How can a small protein grip a mostly helical surface where oily, aromatic side chains lie beside charged residues and loops? Its nonpolar groups must fit closely, and any polar group it buries needs a partner to replace water. The target here is a PIN-domain protein from the Rhizobium/Agrobacterium group, predicted to bind nucleic acids.

Target sequence: MASIDRIYLDTNVFVLAFERKDRSGAILSDLFFNVEKGSMPLFVTSELTLSELLVIPYRNGDAELIEAYAVLLQNDDWLEVVPVKRPVLIQAAMLRSHRKGLKLPDAIHLSSASGAGCSHFLTADMGINVQVAEQEGPLTVLRPDEPTLTSLIESLAR

Starting minibinder: MEKLVFNDFMILFVLEKLVRRMRRGESEEDREFRSRFLKRAIEATESPDFDPDSPFGRRVRRAIEELRALQ

Structure prediction before any mutation:
Amino acid sequence: MASIDRIYLDTNVFVLAFERKDRSGAILSDLFFNVEKGSMPLFVTSELTLSELLVIPYRNGDAELIEAYAVLLQNDDWLEVVPVKRPVLIQAAMLRSHRKGLKLPDAIHLSSASGAGCSHFLTADMGINVQVAEQEGPLTVLRPDEPTLTSLIESLAR
Amino acid sequence: MEKLVFNDFMILFVLEKLVRRMRRGESEEDREFRSRFLKRAIEATESPDFDPDSPFGRRVRRAIEELRALQ
Repeated sequence: MASIDRIYLDTNVFVLAFERKDRSGAILSDLFFNVEKGSMPLFVTSELTLSELLVIPYRNGDAELIEAYAVLLQNDDWLEVVPVKRPVLIQAAMLRSHRKGLKLPDAIHLSSASGAGCSHFLTADMGINVQVAEQEGPLTVLRPDEPTLTSLIESLAR
Repeated sequence: MEKLVFNDFMILFVLEKLVRRMRRGESEEDREFRSRFLKRAIEATESPDFDPDSPFGRRVRRAIEELRALQ
């Protein structure tokens, strides 16, 4: 696996890790559970992620899940949550100018990952691929499938 | 009886976050949610699916005890 610095977590990764009990979700949770604490969190996401996570819980009236995500999606030892500020928005517009079909939320996630110095972008969204990542430097797109997550855990355990 | 919409890892990560916030003196905003969440976490440890002797289960129990002690 390519050199690992920081890993950006897309919205769907949180759903898999914290709302599901399938095998991929269990491996994701194990990844987060076993990460060693350094001077900077290994995992990064965006304040945009919180707004996306809350849509279905609000629709369902699930107050407990809403409150749990509001607590979880804050800066912590294992997770950095970056704000959506003007440089991110400007870069997101630039990415969209070069790629037809790149939706604004995805561009904000990619710009946030780039701005935070992430080496990897973890997502189940097949619309985000290597071609988009290559435009702005070395950002490797990872899928939350069992082989990929297992390899990632092994790379980090050293 | 009811099942949580989120899994046990969510419980652990939120519990540990709440402990860290209390240790930093950032607890007032969380008070009502913390009380409800602690109650739900204790109920989860009483489930037959919960293994208190696993590394995960021990961490959950420690977080519960720390949260109780800090209140």

All structures and binding outcomes here are computational estimates, and none has been measured. Each candidate makes one change to the parent sequence, the best design so far, and is compared with it.

## Candidate 1: F37Y

The binder's Phe37, in helix 2, grazes target Ala68. What does adding a hydroxyl with F37Y do?

Prediction: The candidate binds much more weakly. Tyr37 has no steady target contact, and binder Asn7 and Phe9 lose interactions with target Phe18. The hydroxyl may disturb the binder's own packing.

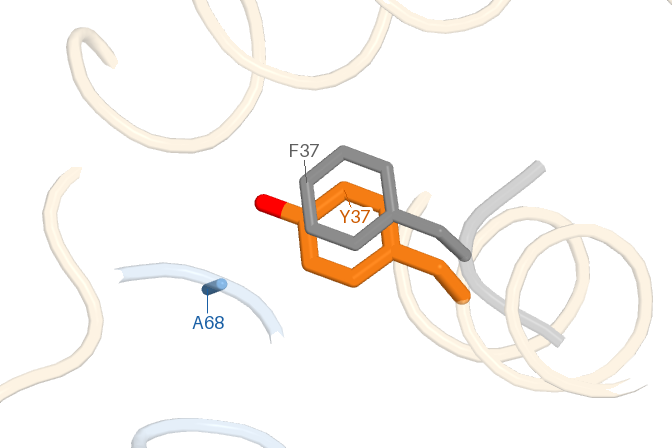
F37Y near target Ala68, with the old side chain gray, the new one orange and target residues blue. The close-ups each come from a single predicted structure, whose polar contacts are dashed; the discussion ignores those that don't recur across predictions.

## Candidate 2: F13S

In helix 1, binder Phe13 nestles among target Phe18, Phe32, Phe33, Leu72 and Trp78. How does F13S fare?

Prediction: The predicted effect is negative. Serine only brushes target Phe18 and Leu72, probably leaving this hydrophobic pocket underfilled.

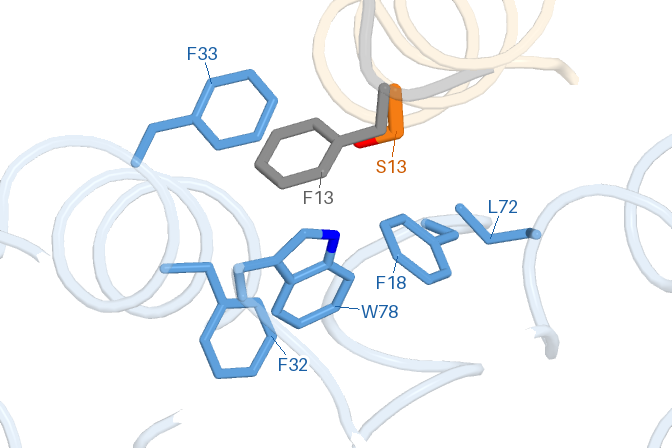
F13S with target Phe18, Phe32, Phe33, Leu72 and Trp78.

## Candidate 3: V5K

Val5, in the binder's opening loop, rests against target Asp62 and Leu65. What follows from V5K?

Prediction: Binding is expected to tighten, and this becomes the parent sequence. Lys5 lightly touches target Glu19, Asn60, Asp62 and Leu65, while binder Leu18 gains contact with target Val71. Positive charge may suit the acidic neighbors, although no salt bridge appears.

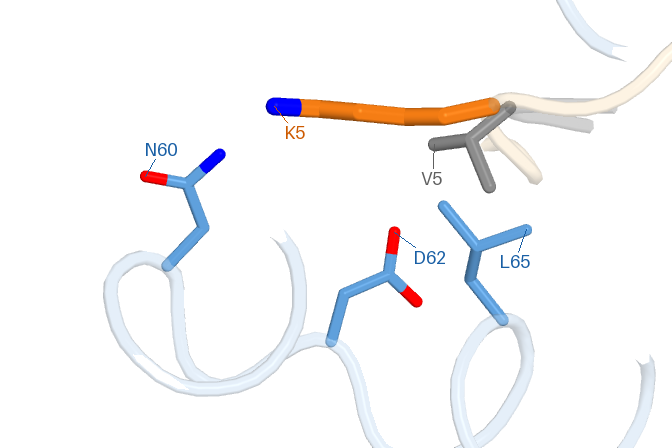
V5K with target Asn60, Asp62 and Leu65.

## Candidate 4: F9E

Binder Phe9, in helix 1, lies against target Phe18, Ser29 and Phe33. What happens when F9E puts an acid there?

Prediction: This candidate is predicted to bind more weakly. Of those partners, Glu9 keeps only Ser29. A carboxylate is probably a poor substitute for a ring among aromatic neighbors.

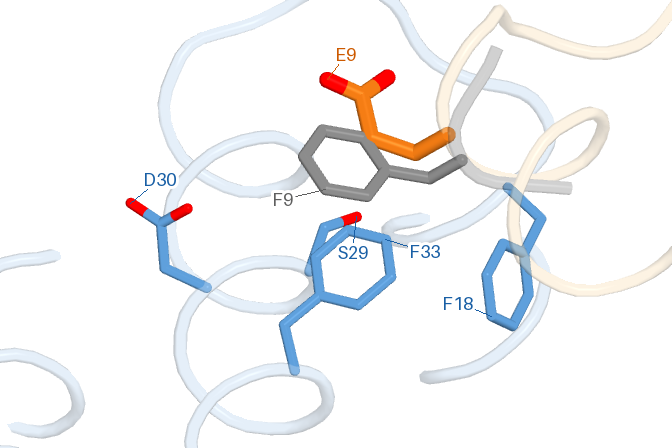
F9E with target Phe18, Ser29, Asp30 and Phe33.

## Candidate 5: N7T

The binder's loop residue Asn7 hydrogen-bonds to the target backbone at Ala17, Phe18 and Arg20. How does N7T compare?

Prediction: Modelled binding weakens. Thr7 keeps the bonds to target Phe18 and touches Glu19, but loses those to Ala17 and Arg20. Its shorter, branched side chain probably cannot span the same backbone groups.

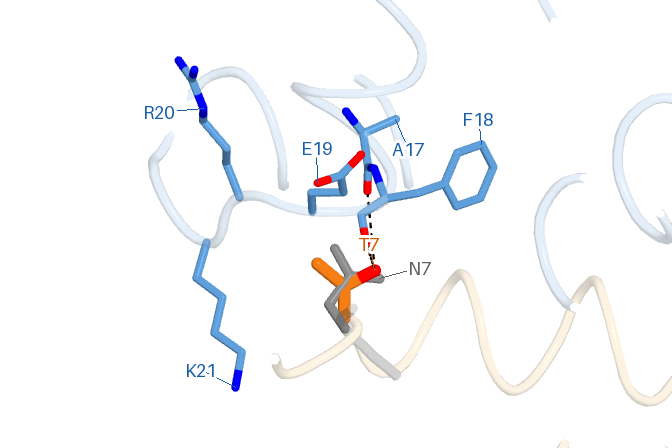
N7T beside target Ala17 through Lys21.

## Candidate 6: R21L

Binder Arg21, in helix 1, hydrogen-bonds to target Gln74. What is the effect of the nonpolar change R21L?

Prediction: The predicted effect is positive, so R21L joins V5K in the parent sequence. Leu21 just reaches target Val71 and Gln74, and binder Lys17 loses its bond to the Gln74 backbone. These contacts do not explain the gain, though leucine's preference for helices could contribute.

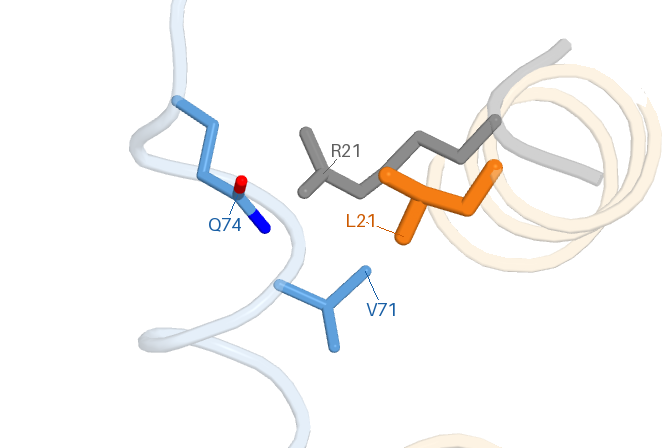
R21L with target Val71 and Gln74.

## Candidate 7: F6P

Phe6, in the binder's opening loop, covers target Glu64, Leu65 and Ala68. Where does F6P lead?

Prediction: The candidate binds far more weakly. Pro6 merely skims target Phe18 and Leu65, and binder Asn7 loses its bond to the target's Arg20 backbone. Proline likely both removes packing surface and reshapes the loop.

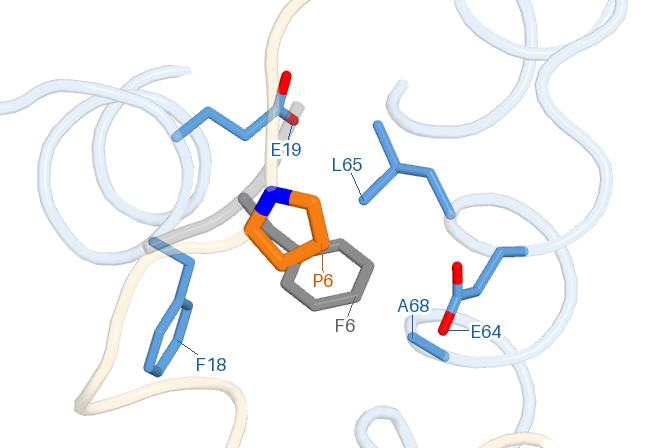
F6P with target Phe18, Glu64, Leu65 and Ala68.

## Candidate 8: F56Y

In helix 3, binder Phe56 leans on target Phe33. Does F56Y alter binding?

Prediction: Weaker binding is expected. Tyr56 still meets target Phe33, so the contacts offer no explanation. The hydroxyl may be costly to bury.

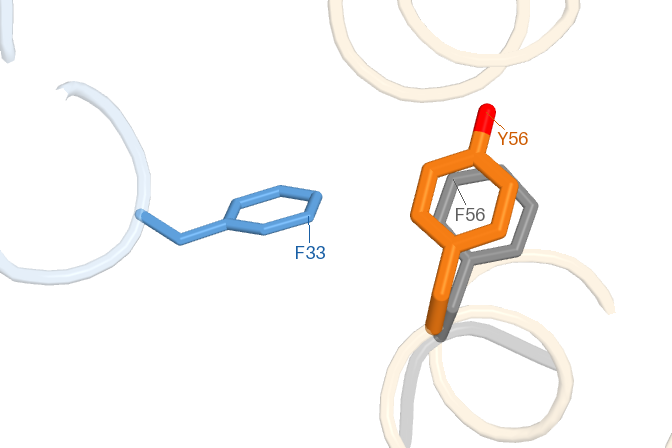
F56Y beside target Phe33.

## Candidate 9: K17R

Binder Lys17, in helix 1, touches target Val71, Gln74 and Asp76 and hydrogen-bonds to the Asn75 backbone. What comes of K17R, which keeps the charge?

Prediction: The predicted effect is strongly negative. Arg17 adds a hydrogen bond to target Gln74 and a salt bridge with Asp76, yet binder Met10 shifts from target Leu72 to Leu65. The bulkier group may displace the helix, though the cause is uncertain.

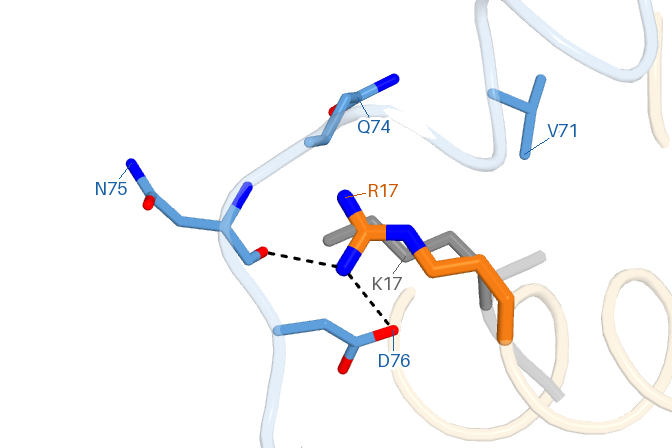
K17R with target Val71, Gln74, Asn75 and Asp76.

## Candidate 10: F9E

With Leu21 now present, binder Phe9 still contacts target Phe18, Ser29 and Phe33. How does F9E behave in this setting?

Prediction: Computed binding is again weaker. Glu9 retains only target Ser29, and binder Met10 leaves target Leu72, again suggesting a need for nonpolar bulk here.

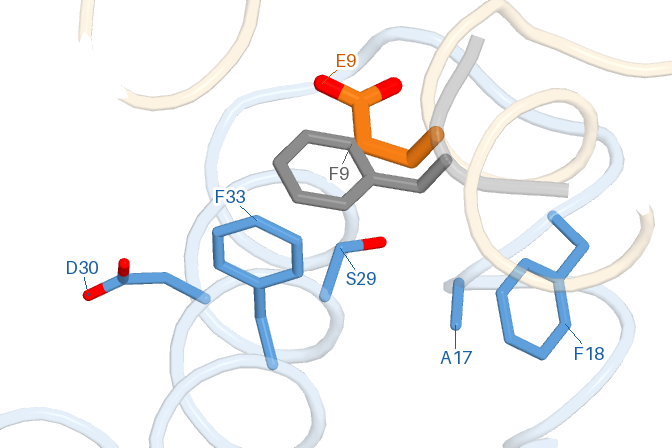
F9E with target Phe18, Ser29, Asp30 and Phe33.

## Candidate 11: P55R

Binder Pro55, in helix 3, sits against target Phe33. What does P55R bring?

Prediction: The candidate is predicted to bind more tightly and becomes the parent sequence. Arg55 keeps the contact with target Phe33 and adds a hydrogen bond to Asn34. That reach may outweigh the salt bridges lost elsewhere, to target Glu67 and Asp77.

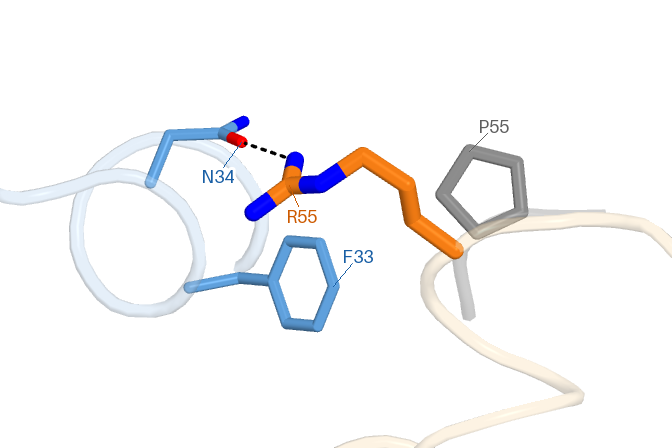
P55R with target Phe33 and Asn34.

## Candidate 12: M10L

Binder Met10, in helix 1, fits against target Phe18, Tyr69 and Leu72. How does another hydrophobic residue fare in M10L?

Prediction: Expected binding is much weaker. Of these target residues, Leu10 reaches only Phe18. Methionine's long, flexible chain probably enters space that branched leucine cannot.

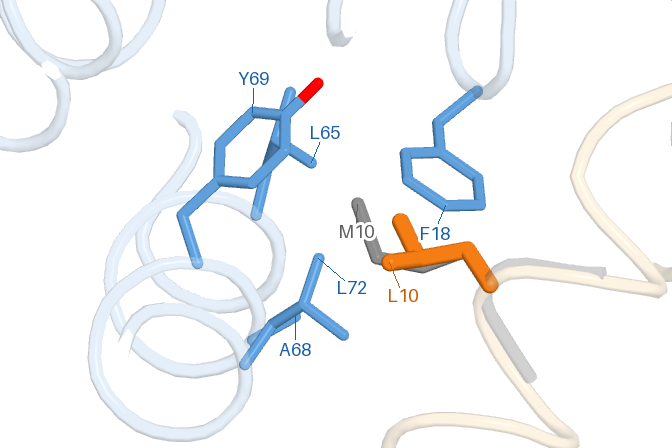
M10L with target Phe18, Tyr69 and Leu72.

## Candidate 13: F9E

Binder Phe9 and the new Arg55 both touch target Phe33, and Phe9 also meets target Phe18 and Ser29. What does F9E do now?

Prediction: The effect is strongly negative. Glu9 touches target Ser29 and Phe33 but loses Phe18, while binder Arg55 slips off target Phe33. The missing contact with Phe18, common to every F9E candidate, may be central.

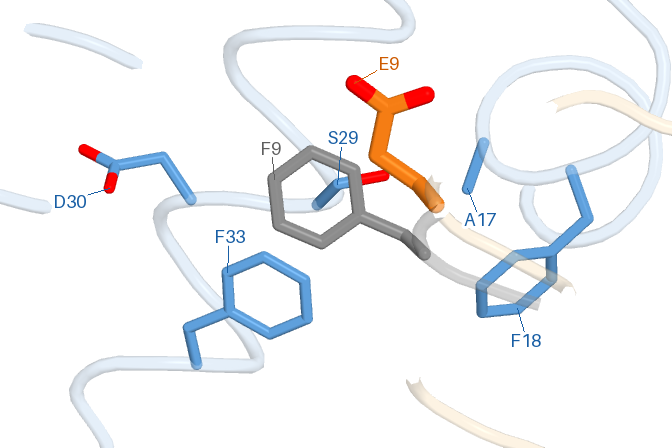
F9E with target Ala17, Phe18, Ser29 and Phe33.

## Candidate 14: E16H

Binder Glu16, in helix 1, has no steady target contact. What results from E16H?

Prediction: This candidate is modelled to bind far more weakly. His16 reaches target Phe33, but binder Phe9 loses both that residue and target Phe18. The new ring may crowd out better packing.

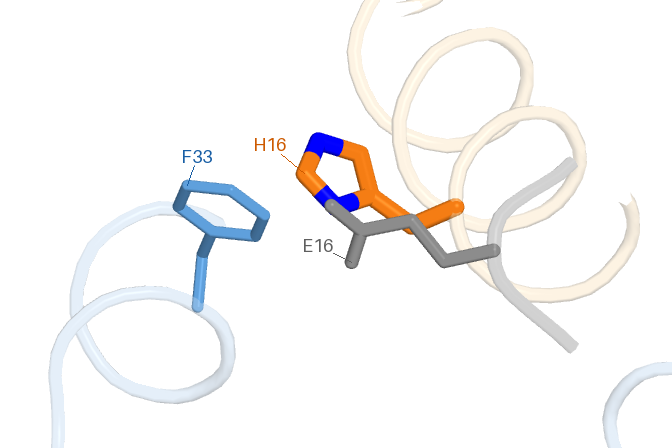
E16H beside target Phe33.

## Candidate 15: R59N

In helix 3, binder Arg59 lies on target Phe33 and hydrogen-bonds to its backbone, close to the like-charged target Lys37. How does the neutral change R59N turn out?

Prediction: Computed binding falls sharply. Asn59 still touches target Phe33 but loses the hydrogen bond, which apparently matters more than relieving any repulsion.

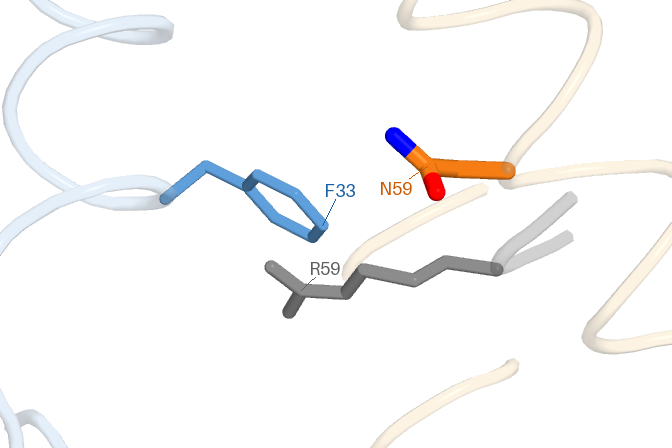
R59N beside target Phe33.

## Candidate 16: N7Y

Binder Asn7 bonds to the target backbone at Ala17, Phe18 and Arg20 and touches Lys21. What does a large ring do in N7Y?

Prediction: The predicted effect is large and negative. Tyr7 keeps only the contact with target Lys21, and binder Phe6 and Phe9 also lose packing. Like the threonine result, this suggests that asparagine's compact amide anchors the loop.

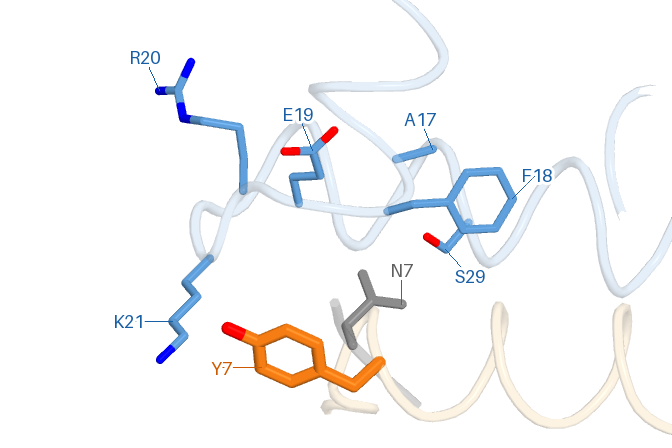
N7Y with target Ala17 through Lys21 and Ser29.

## Candidate 17: R59K

Binder Arg59 packs against target Phe33 and bonds to its backbone. How does R59K, with the same charge, compare?

Prediction: Binding is expected to be much weaker. Lys59, like Asn59, keeps the packing but loses the hydrogen bond. Arginine's reach and guanidinium geometry seem to matter beyond charge alone.

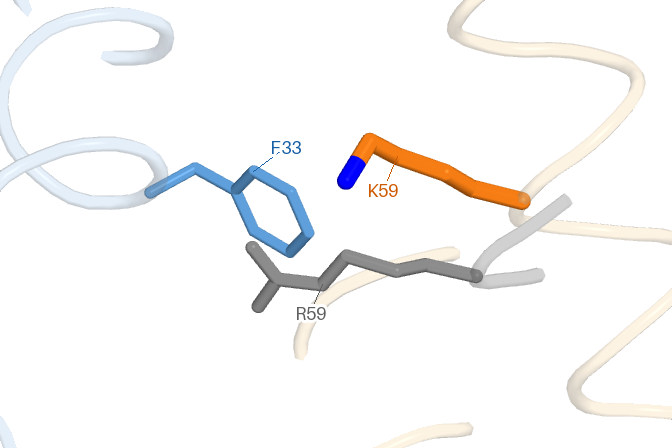
R59K beside target Phe33.

## The resulting design

The best design is V5K+R21L+P55R. It is predicted to bind much more tightly than the starting minibinder, with a confidently modelled interface.

Final sequence: MEKLKFNDFMILFVLEKLVRLMRRGESEEDREFRSRFLKRAIEATESPDFDPDSRFGRRVRRAIEELRALQ

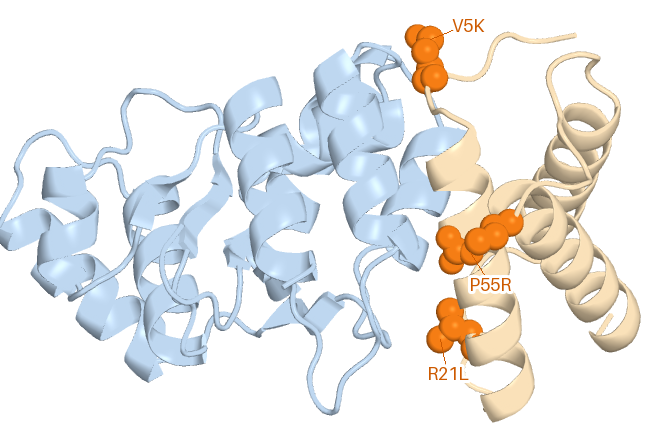
The final complex, with the target pale blue, the binder pale orange and side chains that differ from the start as orange spheres.

## What this target wants

The predictions favor a closely fitted hydrophobic center. Binder Phe9 and Phe13 supply rings for the patch around target Phe18 and Phe33, flexible Met10 reaches target Tyr69 and Leu72, and Phe6 covers target Leu65 and Ala68. Binder Phe37 and Phe56 are both preferred to tyrosine.

Around that center, they favor specific polar groups on the binder: Asn7 for the backbone of target Ala17, Phe18 and Arg20, Lys17 for that of target Asn75, and Arg59 for that of target Phe33. Gains in predicted binding come at the rim, from Lys5 near acidic target residues, Leu21 beside target Val71, and Arg55 bonding to target Asn34.

The predictions argue against shrinking or charging the central aromatics, putting proline at binder position 6, or crowding target Phe33 with histidine at position 16. Even conservative changes such as M10L, K17R and R59K are strongly disfavored, so matching charge or hydrophobicity appears insufficient without the matching shape.